# Reading a small helical binder against a YjbQ family protein, one mutation at a time

The target is a YjbQ family protein from Thermoprotei, and the sequence shown may be one domain of it.

Target sequence: MIAELTVISRGRGVYDLTSKVERLIRSVEAERGVVLLYSLDPLCRLITIEYDADLVNDLLMLIKGLKAKNPYVVASIFQPSLLLPFKEGLLLGAFQQVCLLDLNERGGERRVIAEVLA

Starting binder, a 78-residue minibinder: SGEVDEELVEFLRITPEKLKKSRGDRKKLRKFVKENPDEEIDELYNYLMAGDVTEENVEELAEKYAKAAKAIKKLLAQ

Co-folded model of the target and the binder:
Amino acid sequence: MIAELTVISRGRGVYDLTSKVERLIRSVEAERGVVLLYSLDPLCRLITIEYDADLVNDLLMLIKGLKAKNPYVVASIFQPSLLLPFKEGLLLGAFQQVCLLDLNERGGERRVIAEVLA
Amino acid sequence: SGEVDEELVEFLRITPEKLKKSRGDRKKLRKFVKENPDEEIDELYNYLMAGDVTEENVEELAEKYAKAAKAIKKLLAQ
């Protein structure tokens, strides 16, 4: 099953997708499987991190401190996709959320392809 | 309207810091967002959890997300 998840971005930042992904997995009614997530926007990447203000701010400050100025170069060091196992829910590391890293300056809708392989 | 719900503004102003300090509140809020599919709840959740509430935007957030903010306020008061 393939679907499109929409994230409403306010611009450069980190956005937690975990609930959207888990709702999608629940709709398939499968006990277990994998989900593929792929970000369609080249300046949006997919990461796992604890979604909390201190960690998000530290990540964004780390990125801001990079010497590379071209946002497409910066984006290239992060993954455009994640393949995540699930069993009744996502099997994430301790305290981890699935997040979109958005390097665009302007807000707008971001699209993430999700394919459930169950 | 040109009237602002000051209790809701104050709630939004202080809540990011409270969420930073309470893993239990963060977990409670994440569960609520998962169980209540709603774009405004999801958007406000992202502002609160990422700490993106500022003096420049808090009144706008209180107006735009009033229903979501009231629901989250009730949740976190428990």

Every structure here is modelled, and every change in binding is judged from how a structure prediction model rates the interface, not from a lab measurement.

## E43->S

The binder's E43 becomes serine, and predicted affinity is about the same as that of the starting design, which stays the reference. E43 sits on helix 3, where its side chain packs against the target's I8. Serine is much shorter and only grazes I8 and the target's R10. Two hydrogen bonds to the target's Y51 also disappear elsewhere, one from the binder's R30 and one from the backbone of its N46. The likely reason so little changes is that E43's negative charge has no partner on the target, so removing it costs little.

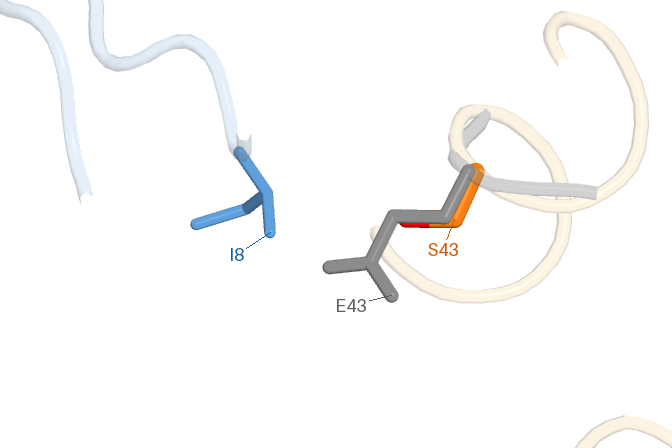
Close-up of E43->S, with the old side chain in gray, the new one in orange and the target's I8 in blue. The close-ups each come from a single predicted structure, whose polar contacts are dashed; a bond that most other predictions lack is treated as absent in the text.

## R30->Y

This design swaps the arginine at binder position 30 for tyrosine, and it is predicted to be the weaker binder, so the reference stays put. R30 lies on helix 2. In the reference it hydrogen-bonds to the backbone of the target's Y51, and both hydrogen-bonds to and packs on the target's Q97. Tyrosine leaves Q97 and rests on the target's T18 and S19 instead. The binder's K34 also loses its salt bridge with the target's E22. A plausible reading is that the bulky aromatic ring can't stand in for arginine's long, charged chain beside polar Q97.

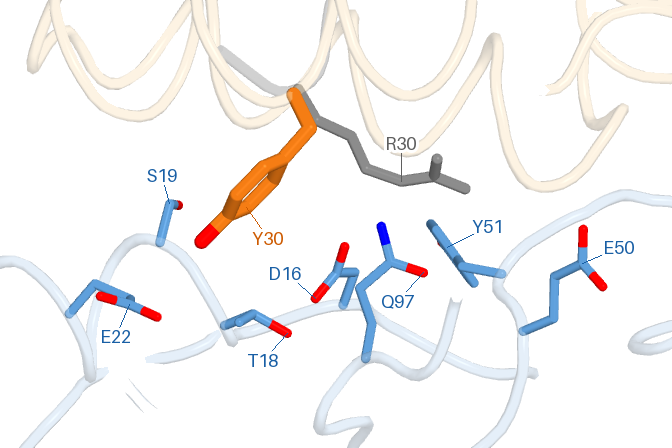
Close-up of R30->Y, with the target's S19, Y51 and Q97 among the residues drawn.

## Y47->N

With Y47 changed to asparagine, the binder's grip on the target is predicted to be looser than before, and the mutation is dropped. Y47 is on helix 3 and packs on the target's R10. Asparagine still touches R10 and even gains a hydrogen bond to it, so the contact is altered rather than lost. Around it, the binder's D42 gives up a salt bridge with the target's K20, and N46 loses some of its contacts with R10 and Y15. The probable cost is the aromatic ring: a broad, flat surface suits an arginine side chain, and asparagine offers a much smaller one.

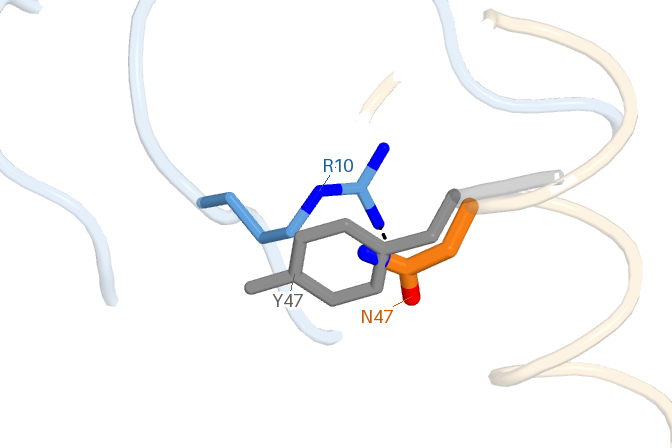
Close-up of Y47->N beside the target's R10.

## L75->F

Per the model, L75->F probably enhances recognition of the target, and this design becomes the new reference. The position is on helix 4, near the end of the chain, and neither leucine nor phenylalanine makes a steady contact with the target. The changes at the interface don't account for the gain either. The binder's R26 now packs on the target's D52, but R30 loses its hydrogen bonds to Y51 and Q97, and the backbone of N46 loses one to Y51. Any benefit must be indirect, and the contacts don't show how it arises.

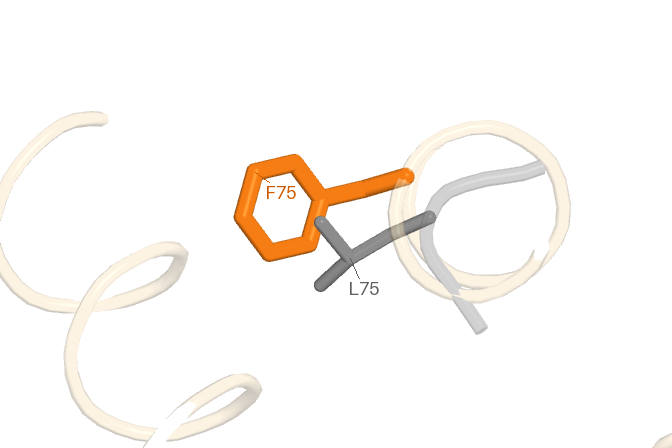
Close-up of L75->F, where no target residue is close enough to be drawn.

## N46->Q

Extending the binder's N46 to glutamine brings a predicted gain in affinity over the reference, and the mutation is carried forward alongside L75->F. This residue is in the middle of the helix 3 contact. As asparagine, it packs on the target's Y15 and Y51, and its side chain hydrogen-bonds to Y51 and to the backbone of D16. Glutamine keeps all of that and adds packing on D16, though the backbone hydrogen bond to the target's R10 is lost. Glutamine has the same amide group on a slightly longer chain, so the likely advantage is extra reach without a change in polarity.

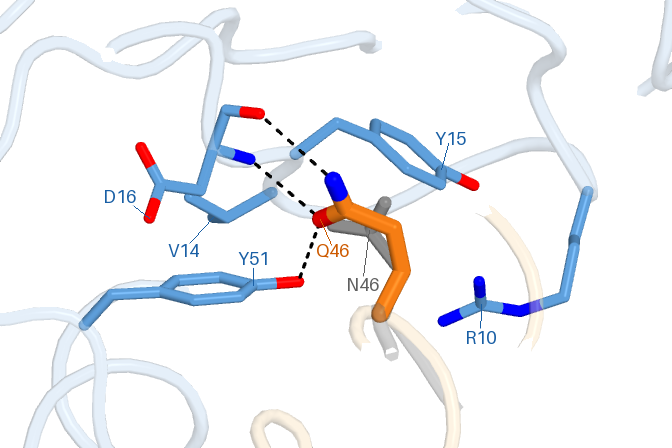
Close-up of N46->Q, with the target's Y15, D16 and Y51 among the residues drawn.

## K34->L

Now, when it comes to K34->L, binding to the target is predicted to get better, and the reference now carries L75->F, N46->Q and K34->L. K34 is on helix 2, where it forms a salt bridge with the target's E22 but also sits close to the target's R26, another positive charge. Leucine gives up the salt bridge. In return it packs on the target's S19 and R26, and the backbone at this position hydrogen-bonds to the target's R23. Nearby, the binder's E39 now packs on I8. Relief from the clash of like charges probably helps, since an uncharged side chain can lie against R26 where a lysine is repelled.

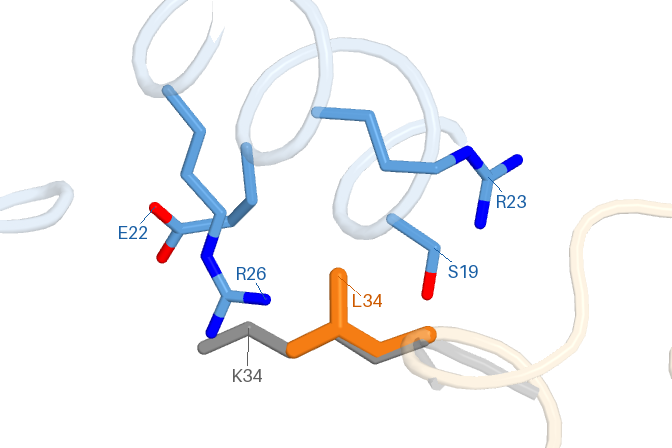
Close-up of K34->L, with the target's S19, E22, R23 and R26.

## Q46->R

Position 46 changes again, this time from glutamine to arginine, and the predicted loss of affinity is large. The reference keeps its glutamine. That glutamine packs on the target's Y15, D16 and Y51 and hydrogen-bonds to Y51 and to the backbone of D16. With arginine, every one of those contacts is gone, and the side chain only brushes the target's A94. The binder's E39 also comes away from I8. Arginine is both larger than glutamine and charged, and a site that holds a neutral amide so closely probably can't accommodate it.

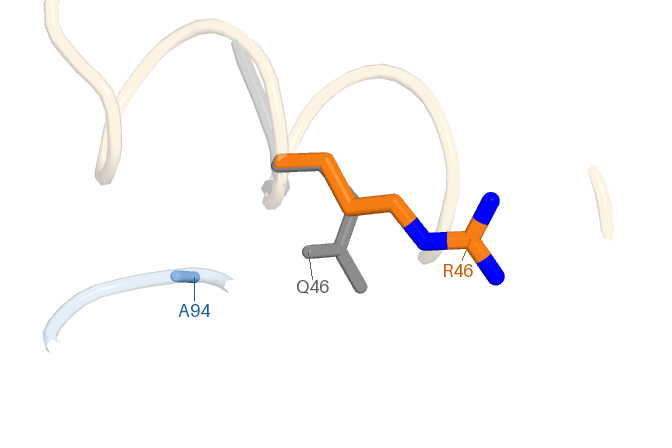
Close-up of Q46->R near the target's A94, with the old binder laid onto the new pose.

## E35->D

The E35->D design is predicted to be neither a stronger nor a weaker binder than the reference, which is kept. E35 is on helix 2 and has no steady contact with the target. Aspartate carries the same charge on a shorter side chain, and in the model it forms a salt bridge with the target's R26. On paper that is a new attraction, yet it brings no visible benefit. One possible reason is that charged groups must give up some of their water to pair, which can cancel much of the gain.

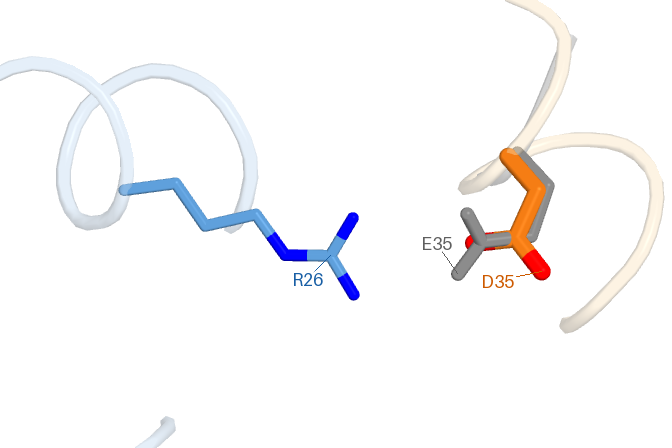
Close-up of E35->D with the target's R26.

## P37->I

With isoleucine in place of the binder's P37, the grip on the target is predicted to be far looser, and the reference is unchanged. P37 belongs to the loop between helices 2 and 3, and it packs on the target's R23. For the isoleucine version the model doesn't settle on a placement it trusts, so there are no new contacts to interpret. Proline is the most rigid of the amino acids, and losing that stiffness may disturb a loop that joins two helices in contact with the target.

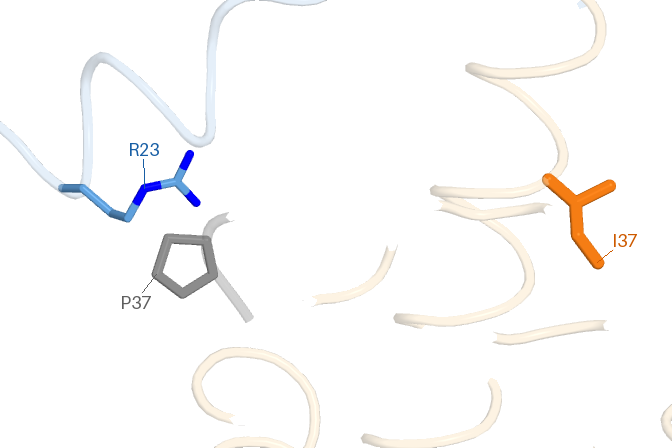
Close-up of P37->I by the target's R23, with the variant laid onto the earlier design's pose.

## R26->L

Per the model, R26->L probably impairs recognition of the target, and the mutation is not kept. The binder's R26, on helix 2, forms a salt bridge with the target's E50 and packs on the target's D52. Leucine makes no steady contact with either. There is some compensation, as the binder's R30 regains hydrogen bonds to Q97 and to the backbone of Y51, but the binder's K20 stops packing on the target's D54. The simplest explanation is charge: this part of the target is acidic, and leucine has nothing to offer it.

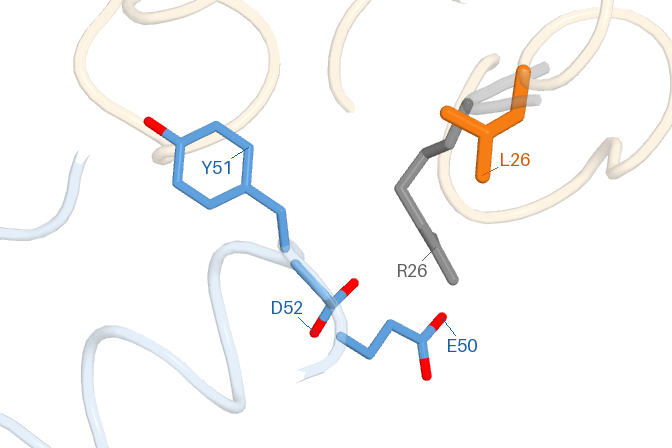
Close-up of R26->L, with the target's E50, Y51 and D52.

## P37->W

Tryptophan at the loop position P37 lowers predicted affinity relative to the reference, so proline stays. The new side chain is far from idle: it packs on the target's K20 and R23 and hydrogen-bonds to S19. R30 also gains a hydrogen bond to Q97, and L34 packs on E22. Against that, the backbones of V33 and L34 both lose their hydrogen bonds to the target's R23, and E39 loses its packing on I8. As with isoleucine, giving up proline's rigidity may be the trouble, here with a very bulky side chain added.

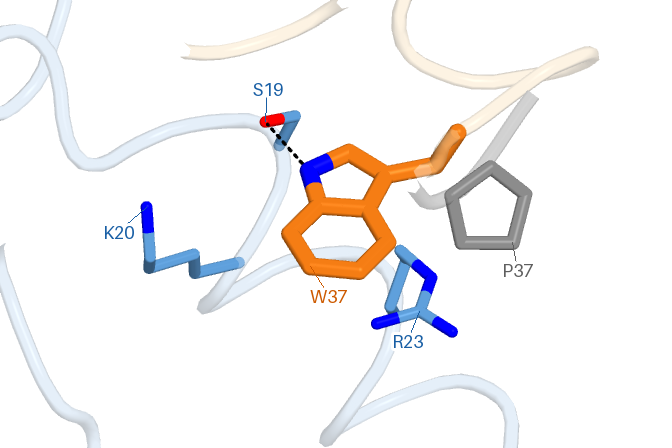
Close-up of P37->W, with the target's S19, K20 and R23.

## M49->D

Now for M49->D, where binding to the target is predicted to get much worse, leaving the reference as it was. M49 is on helix 3. It packs on the target's Y51, and its backbone hydrogen-bonds with the backbone of the target's A53. Aspartate keeps both contacts, so the contacts alone don't explain so large a drop. The probable culprit is the kind of side chain: a negative charge with no partner now sits against an aromatic ring where a nonpolar methionine was.

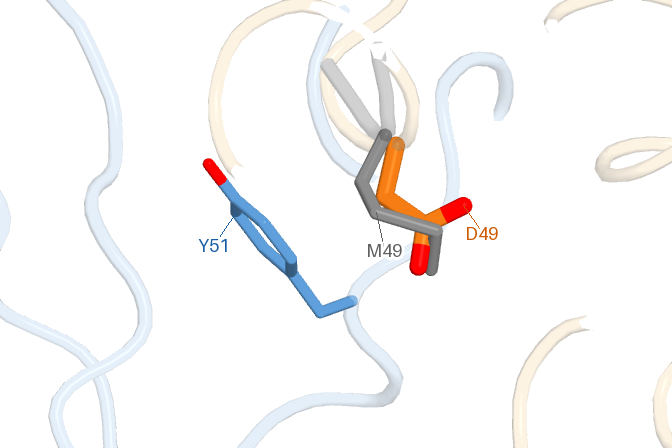
Close-up of M49->D against the target's Y51.

## R30->H

The binder's R30 is replaced again, now by histidine, and the result is predicted to be a weaker binder than the reference. In the reference, R30 packs on the target's Q97. Histidine turns up on the target's T18 and S19 instead, just as tyrosine did. Both replacements are aromatic rings that leave Q97 behind, and both are predicted to weaken binding, which suggests that arginine's long, flexible chain is what suits this spot.

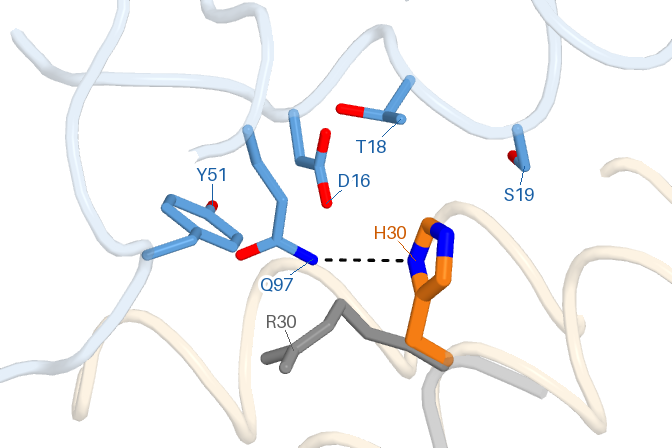
Close-up of R30->H, with the target's T18, S19 and Q97 among the residues drawn.

## R26->H

With histidine at binder position 26, the hold on the target is predicted to be looser than the reference's, and arginine is retained. Histidine still packs on the target's D52 but loses the salt bridge with E50. R30 gains a hydrogen bond to Q97, while K20 no longer packs on D54. Histidine is shorter than arginine and mostly uncharged at neutral pH, so it probably makes a poor partner for E50. Leucine, which has no charge at all, fell short here too.

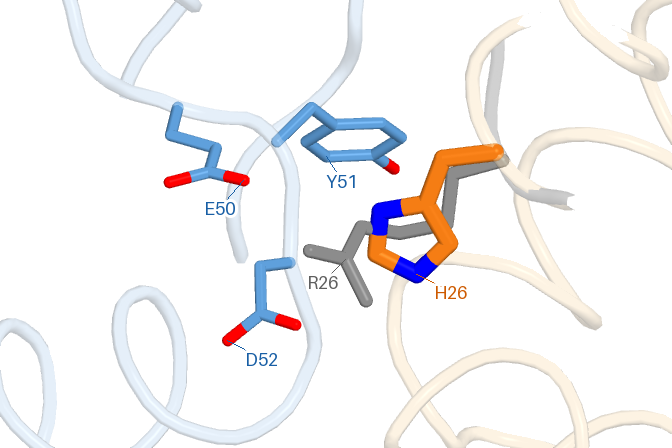
Close-up of R26->H, with the target's E50, Y51 and D52.

## E43->V

Per the model, E43->V probably leaves recognition of the target intact, and the reference stands. Valine packs on the target's I8, just as glutamate does. Two nonpolar side chains in contact might be expected to help, but no gain appears. Since serine also made little difference here, I8 probably contributes little through this position, whatever side chain faces it.

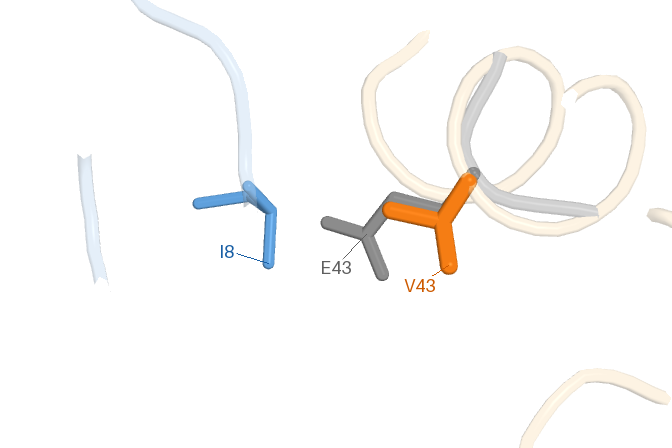
Close-up of E43->V with the target's I8.

## Y47->K

Lysine in place of the binder's Y47 diminishes predicted affinity, so tyrosine remains in the reference. Lysine still packs on the target's R10, but it brings one positive charge up against another. The binder's D52 also stops packing on R10. Repulsion between like charges is the likely problem, on top of the lost aromatic ring, which asparagine lacked as well.

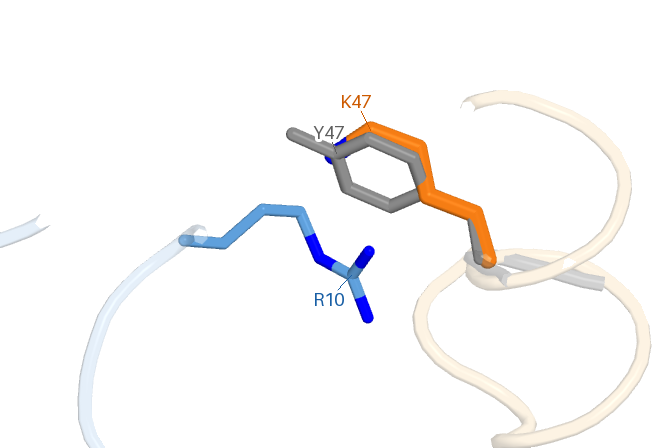
Close-up of Y47->K beside the target's R10.

## G51->R

The G51->R design is predicted to be the weaker binder, and the reference keeps its glycine. G51 is in the loop after helix 3 and just grazes the target's A53. Arginine packs on A53 properly, but its neighbors lose out: M49 gives up its backbone hydrogen bond with A53, K20 its packing on D54, and R26 its packing on D52. A large side chain probably crowds a place where the two chains run close together.

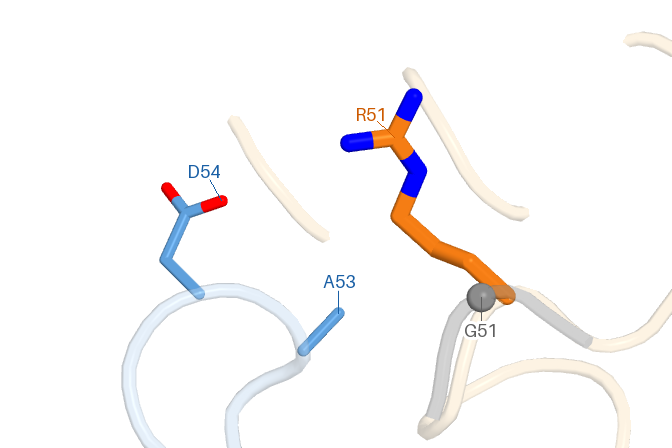
Close-up of G51->R, with the target's A53 and D54.

## The final design

The best design carries K34->L, N46->Q and L75->F, and its predicted affinity is far better than the starting binder's.

Final sequence: SGEVDEELVEFLRITPEKLKKSRGDRKKLRKFVLENPDEEIDELYQYLMAGDVTEENVEELAEKYAKAAKAIKKFLAQ

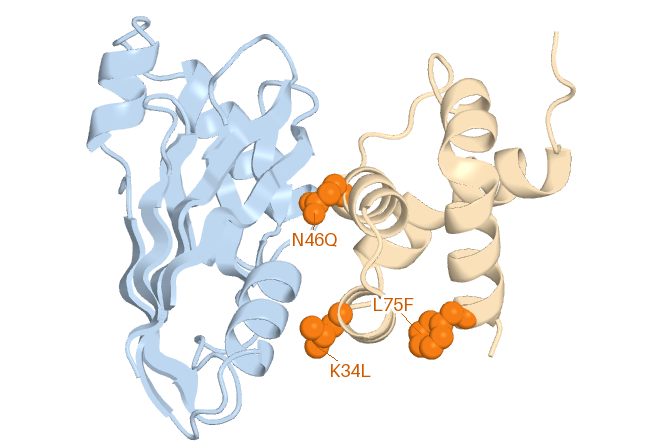
The whole final complex, with the target in pale blue, the binder in pale orange and the side chains that differ from the start as orange spheres.

## What this target wants from a binder

The predictions favor a binder that meets this target with two helices and the loops beside them, and that matches its charges with care. On helix 2, position 26 favors arginine, which can pair with the target's acidic E50; neither leucine nor histidine replaces it. Position 30 also favors arginine, which stays on Q97 where aromatic rings drift away. Its hydrogen bonds seem less important, since they come and go without tracking the outcome. Position 34 favors a nonpolar leucine, which can lie against the target's R26 without repulsion.

On helix 3, position 46 favors a neutral amide, with glutamine ahead of asparagine and arginine strongly disfavored. Position 47 favors an aromatic tyrosine against the target's R10, and position 49 a nonpolar methionine against Y51. Position 43 is tolerant: glutamate, serine and valine all come out about the same.

In the loops, the predictions favor proline at 37 and glycine at 51, even though larger side chains there can reach more of the target. Position 75 favors phenylalanine over leucine for reasons the contacts don't reveal.

What to avoid is positive charge near the target's R10 and R26, unpaired negative charge against Y51, and bulk in the tight loops. A new contact is also no guarantee of a gain: several designs here add one and are still predicted to bind no better, or worse.